The target is a barstar (barnase inhibitor) domain-containing protein from Propionibacteriales, possibly a single domain of it.

Target sequence: MVGPGGSSRAPRGSTTGPRTTTRRSRGSRGEGDVSGLAALLARRTPPGIYSWHAGFDVADVRHTVEHAGWAFAHVDGLTGQTKADFLRRVGEALDFPDWYGQNFDALADCLSDVDGGEGTVLLWDGWGPFAREAPRAFSVALSVLGGRVNADRGAPFAVLLRGEGPAVAGVEPLD

Starting minibinder sequence: NYSPKFKKFMEVVEELKSKGKLTDSDIKKVKEIMDEIKGKSIEEQEKILSEHEDFDPDDLKYYLQ

Here is the predicted structure of the unmutated complex.
Amino acid sequence: MVGPGGSSRAPRGSTTGPRTTTRRSRGSRGEGDVSGLAALLARRTPPGIYSWHAGFDVADVRHTVEHAGWAFAHVDGLTGQTKADFLRRVGEALDFPDWYGQNFDALADCLSDVDGGEGTVLLWDGWGPFAREAPRAFSVALSVLGGRVNADRGAPFAVLLRGEGPAVAGVEPLD
Amino acid sequence: NYSPKFKKFMEVVEELKSKGKLTDSDIKKVKEIMDEIKGKSIEEQEKILSEHEDFDPDDLKYYLQ
């Protein structure tokens, strides 16, 4: 039974009852769906490069991250799967200046200047095709991102790899 | 006549090979790149190298660490 009007209106005032922290998906209540991200944003989980398989729309992830006072950047790797595509898109997602030369040295330099308030979350969807097609270049991308993640200065910086891809040493699940 | 970037590519490839860091598949890919480069202008050589993103010599310093 799939009526076109299934959505109706969801006026804002009705949300005070349930705790909808939650894109609670199945059976679990509350924080199961985003508990790893929530712990990261609360600084209970250290910044890192993590795998993350939660199925939330990017807009919902952005809202959650930004509500916590963190900046949010999104790289959609499904629509462009090369080193050049990654370098361009990460610069756009992090709002790098026009002089950003779209190479890994320039990425490292511009990452050092990223300041996202409480921190920055970079969500990288669709990383697998790049990792398979150019595994050395992908490893360099993670090394450069890892340099920013592990930096001694600056606000926290975390990377979430979402979607199918080859195993990546040292990348633990966030979820 | 070979571009400076292609010369650097060959130098780093030889270093990777001497350290046992190239598979047989990698060596085949290097030979294919060398064949694509043959006879091309400097500008064409650099474009070809940029299209083989896993063998970009400007990135290869990270592989050697």

All structures and binding effects described here are predicted by computation, and none is an experimental result.

The first variant carries the binder mutation D58F, and its predicted effect relative to the starting design is negative. D58, in helix 4, has no persistent contact with the target, yet with phenylalanine there the binder cannot be placed reliably. Lost contacts do not explain this result, and the starting design remains the baseline.

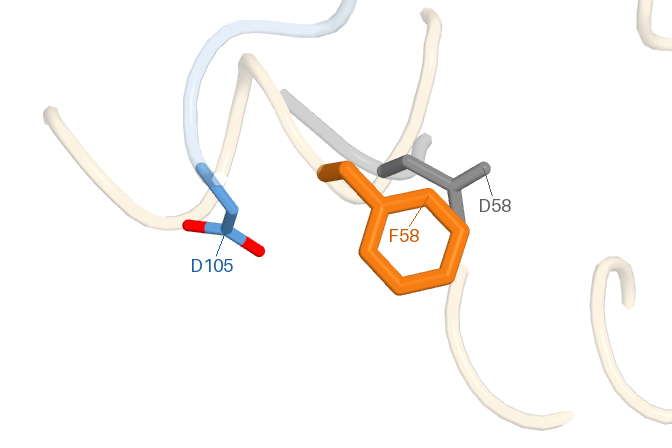
D58F near target D105, with the old side chain in gray, the new one in orange and target residues in blue. Only one of the repeated predictions is pictured each time, with dashes for its possible hydrogen bonds; some don't hold up in repeat predictions, and the text doesn't count them.

D56P is predicted to be severely damaging. In the baseline, D56 lies in the loop before helix 4 and forms a salt bridge with target K83, whereas the variant has no dependable binding mode. Proline removes the charge and also restricts the backbone, and either change could be responsible.

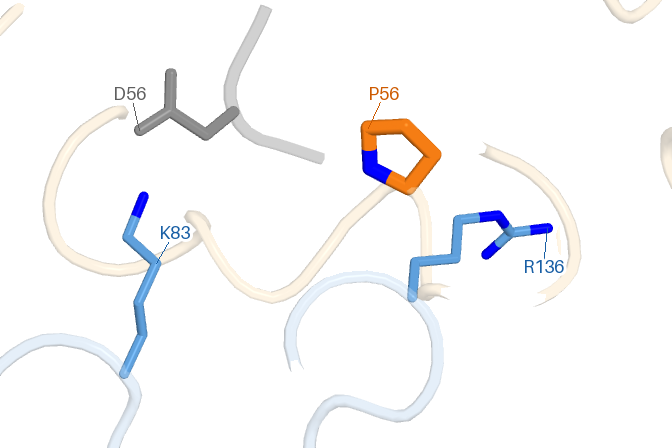
D56P overlaid on the baseline pose, with target K83 and R136.

For F55K, the predicted effect is strongly negative. F55, in the same loop, only grazes target R136, but with lysine the position of the binder becomes uncertain. So slight a contact hardly accounts for the loss. The ring may help hold the loop in shape, and a positive charge beside the target arginine may add repulsion.

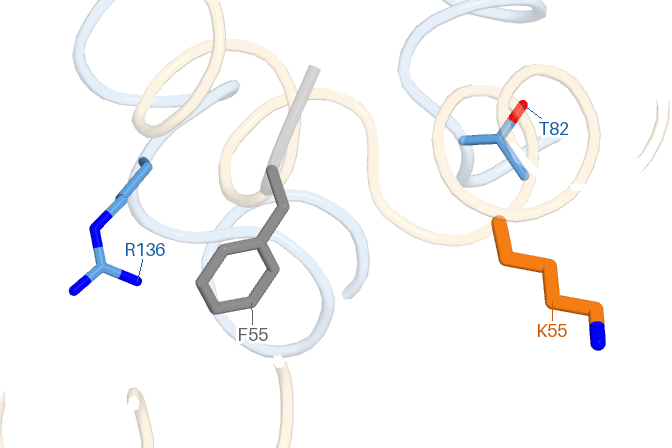
F55K overlaid on the baseline pose, with target T82 and R136.

E53G+Y63L is predicted to be highly advantageous and becomes the baseline. Loop residue E53 lay against target K83 and hydrogen-bonded to the backbone of target K83 and A84, while glycine retains only a marginal contact with K83. In helix 4, Y63 rested on target R136 and V140, and leucine instead meets S139 and V140.

Neighbouring binder residues adjust as well. F55 settles against target R136, D59 reaches target V140, and Y62 adds packing against target D105. Binder D54 loses its contact with target A134 and its hydrogen bonds to the backbone of R136 and A137. Glycine may let the loop seat itself more comfortably, but this variant cannot apportion the gain between the mutations.

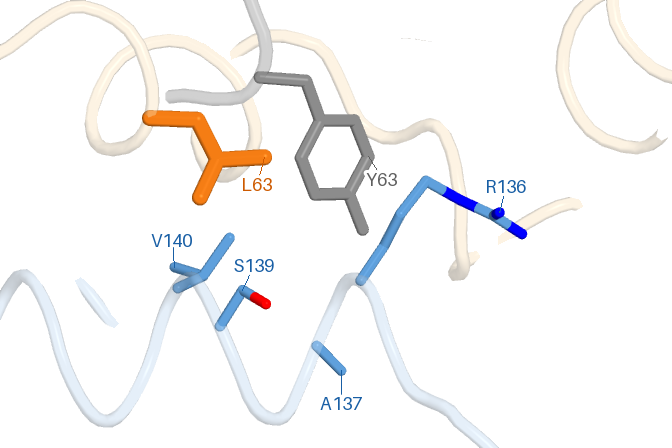
Y63L with target R136, A137, S139 and V140.

D54L has a large negative predicted effect. In the new baseline, loop residue D54 engages target R136 through a salt bridge and a hydrogen bond from the binder backbone. The leucine variant is not docked with any certainty. A nonpolar side chain is probably a poor partner for the charged arginine.

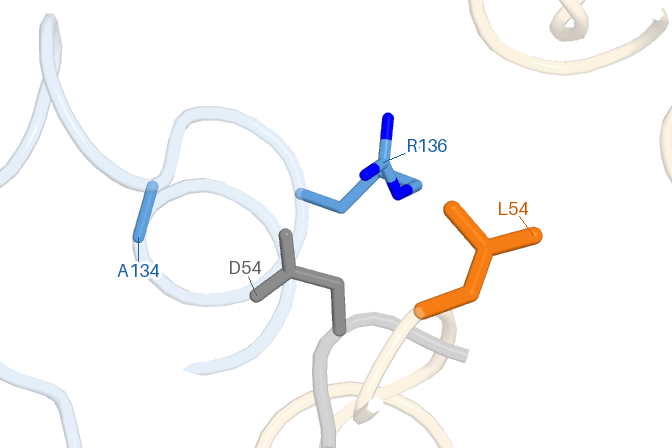
D54L overlaid on the baseline pose, with target A134 and R136.

D56P, now in the E53G+Y63L background, is again predicted to be very damaging, and no reliable complex emerges. Here D56 makes only slight contact with target K83, so loss of a salt bridge cannot readily explain both results. A likelier common cause is that the loop cannot accommodate the rigid backbone of proline.

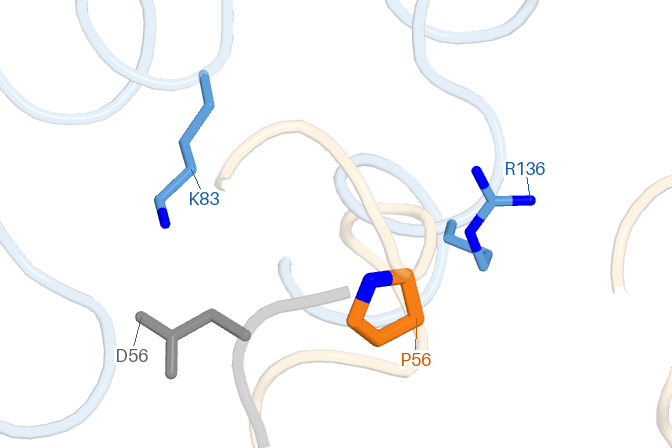
D56P overlaid on the E53G+Y63L pose, with target K83 and R136.

With D54E the predicted effect is positive, and the mutation joins the baseline. Glutamate preserves the hydrogen bond from the binder backbone to target R136, although the salt bridge made by aspartate is no longer seen. The contacts therefore do not explain the gain. Together with D54L, the result suggests that this position favors a negative charge near the arginine, even without a direct ion pair.

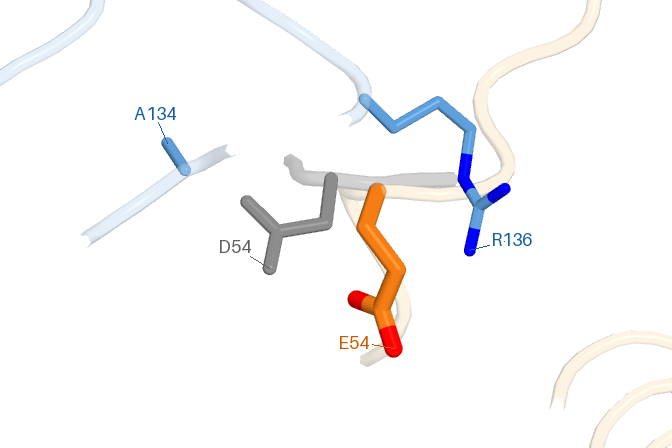
D54E with target A134 and R136.

D26Y+F55Q is predicted to be heavily damaging. Both binder residues meet target R136 in the baseline, D26 through a salt bridge from helix 2 and F55 through packing from the loop. The variant loses both the acid and the phenyl ring at 55, and its placement is unresolved. Either loss could leave the arginine less well held.

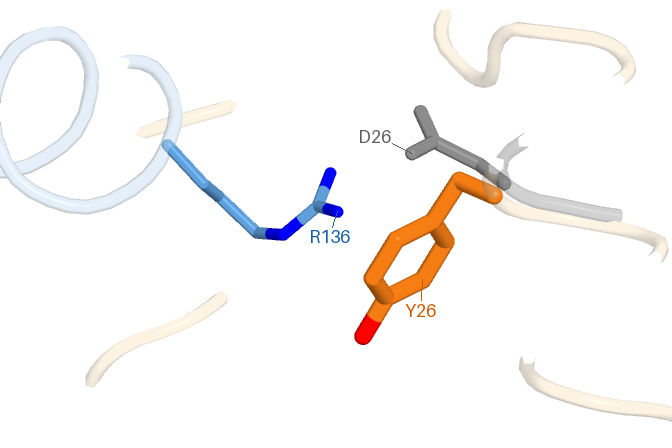
D26Y overlaid on the baseline pose, with target R136.

The predicted effect of D59I+L63K, both in helix 4, is sharply negative. D59 pairs with target K83 and lies against F104 and V140, while L63 covers target S139 and V140. No well-defined binding mode remains. Isoleucine cannot make the salt bridge, and lysine brings a charge to a largely nonpolar contact near target R136, so both are plausible causes.

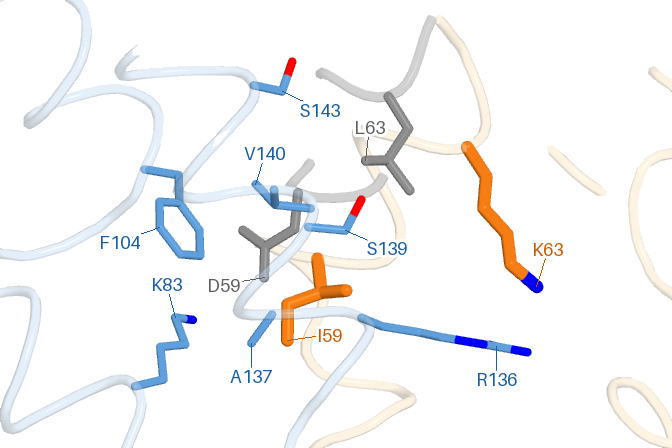
D59I+L63K with target K83, F104, R136, A137, S139, V140 and S143.

F55P is predicted to damage binding severely. The baseline F55 ring lies against target R136, and with proline the complex cannot be modelled with confidence. Like lysine, proline lacks a broad, flat surface, which may be needed both to meet the arginine and to support the loop.

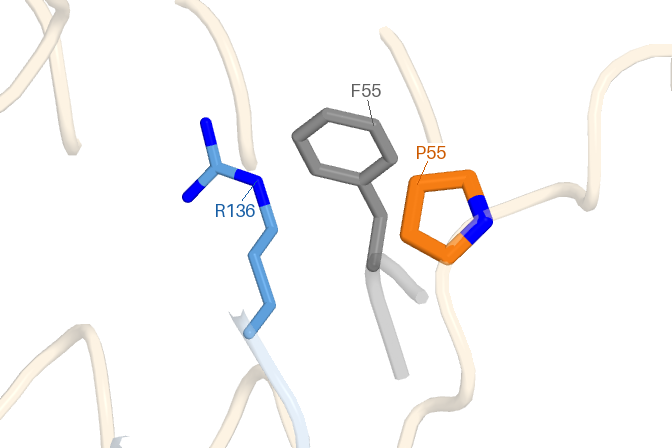
F55P with target R136.

For D26K+K61D, the predicted effect is likewise strongly negative. The baseline has salt bridges from binder D26 to target R136 and from binder K61, in helix 4, to target D105. After the charge reversals, the binder finds no trustworthy position. Each new residue would face a like charge, making repulsion a likely explanation, though their separate contributions are unknown.

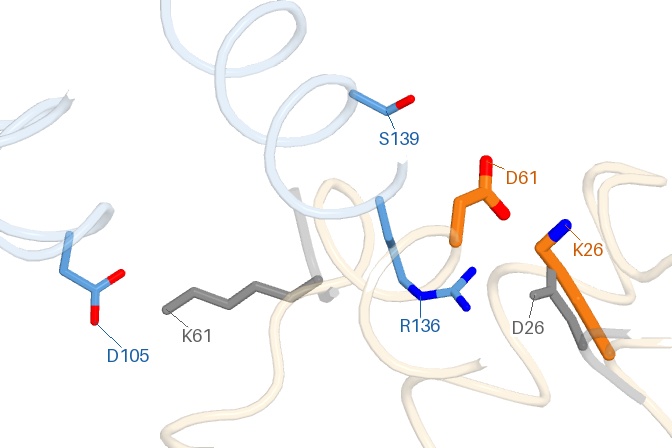
D26K+K61D overlaid on the baseline pose, with target D105, R136 and S139.

Y62K is predicted to be highly damaging. From helix 4, Y62 nestles among target F104, D105, A108, V140 and V144 and hydrogen-bonds to D105. The lysine variant has no convincing docked arrangement. Although lysine could in principle pair with that aspartate, its slender, charged side chain probably cannot replace an aromatic ring in this mostly hydrophobic patch.

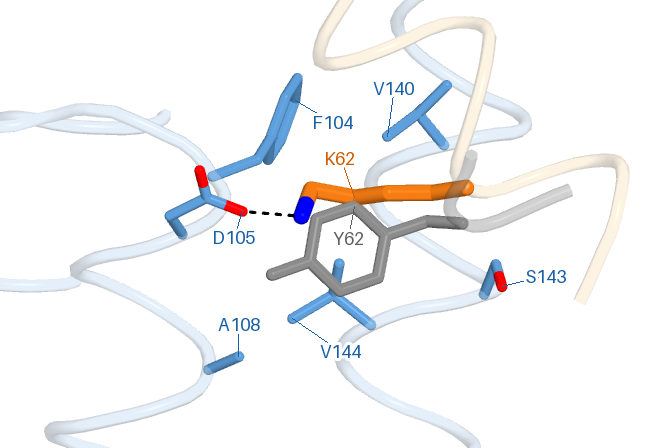
Y62K with target F104, D105, A108, V140, S143 and V144.

L63Y, which restores the original tyrosine, is predicted to be advantageous and enters the baseline. Leucine contacted target S139 and V140, whereas the larger ring lies against R136 and V140. Binder L16 now also touches target R136, the backbone of binder K21 hydrogen-bonds to that arginine, and binder K29 bonds to the backbone of target E133. In exchange, binder E54 loses the bond from its backbone to target R136, binder L60 leaves that arginine, and binder D59 leaves target V140.

Tyrosine may be preferred because it spans both the arginine and the valine. Its advantage also suggests that E53G drove the earlier gain from E53G+Y63L, although E53G is never examined alone and position 54 has since changed.

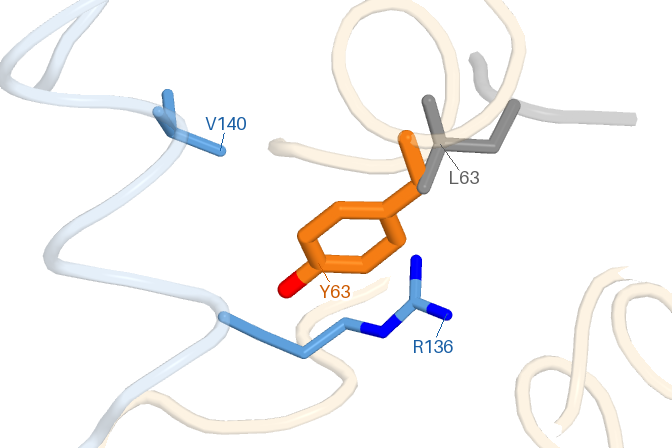
L63Y with target R136 and V140, the previous binder overlaid on the new pose.

T23S+F55P has a strongly negative predicted effect, leaving the binding mode uncertain. Binder loop residue T23 has no lasting contact with the target, while F55 still rests against target R136. Because F55P was very damaging by itself, it probably suffices to explain the result, and little can be concluded about T23S.

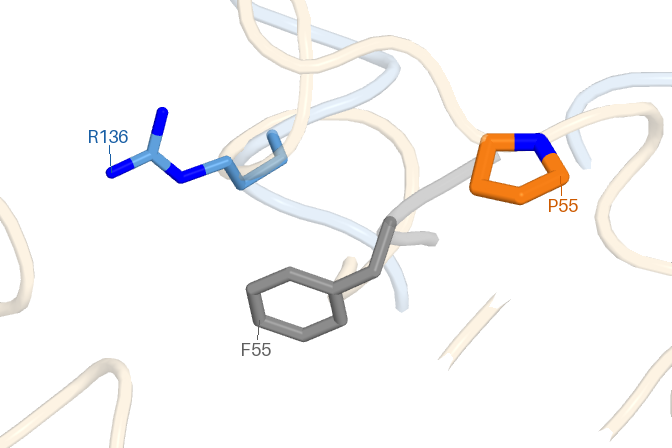
F55P from T23S+F55P overlaid on the baseline pose, with target R136.

E54R+Y62F is predicted to be very damaging. In the current baseline, E54 lies against target A134 and R136 and hydrogen-bonds to the backbone of R136 and A137. Y62 contacts target F104, V140 and V144 and hydrogen-bonds to D105. The variant cannot be positioned reliably. Arginine would set a positive charge beside target R136, while phenylalanine keeps the ring but lacks the hydroxyl that can bond to D105. The two effects cannot be separated.

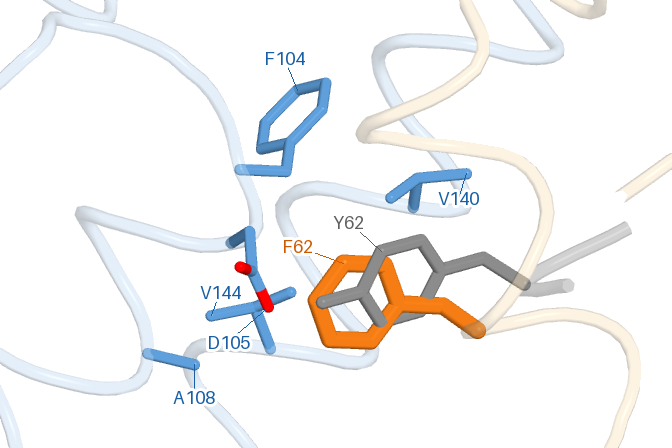
Y62F with target F104, D105, A108, V140 and V144.

For F55P alone in this baseline, the predicted effect is once more large and negative. The ring that lay against target R136 is gone, and no dependable complex is obtained. The need for phenylalanine over proline thus appears to persist whether binder position 63 holds leucine or tyrosine.

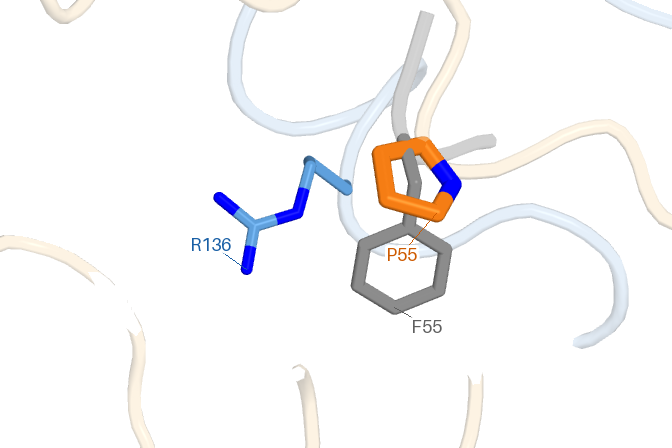
F55P with target R136.

The best design overall is the starting sequence with E53G+D54E. It is predicted to be much better than the start, and its interface is modelled with confidence.

Final sequence: NYSPKFKKFMEVVEELKSKGKLTDSDIKKVKEIMDEIKGKSIEEQEKILSEHGEFDPDDLKYYLQ

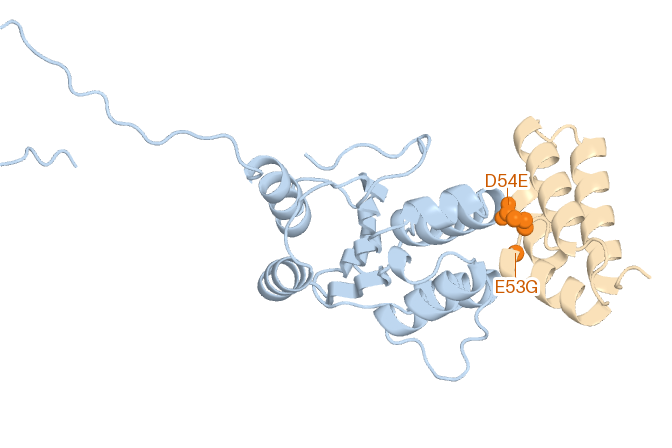
The final complex, with the target in pale blue, the binder in pale orange and side chains that differ from the start as orange spheres.

The predictions favor a binder that surrounds target R136 with acidic and ring-bearing residues. Binder D26 supplies a salt bridge, while E54, F55, Y63 and L16 lie against the arginine and the K21 backbone hydrogen-bonds to it. Glutamate is preferred to aspartate at 54, and tyrosine to leucine at 63. Glycine at 53 appears helpful, perhaps by freeing the loop.

The target's hydrophobic patch of F104, V140 and V144 favors tyrosine at binder position 62, which also hydrogen-bonds to target D105. Around it, the modelled interface uses complementary charges: binder D56 and D59 for target K83, binder K61 for target D105, and binder K29 for target E133. Binder Q65 adds a hydrogen bond to target S143. Support for the charges at 26, 59 and 61 comes from contacts and paired mutations only, and positions 16, 21, 29 and 65 are never varied.

The predictions argue against proline at binder positions 55 and 56, lysine at 55 or 62, leucine at 54 and phenylalanine at 58. With less certainty about individual positions, they also disfavor placing like charges opposite target R136 and D105.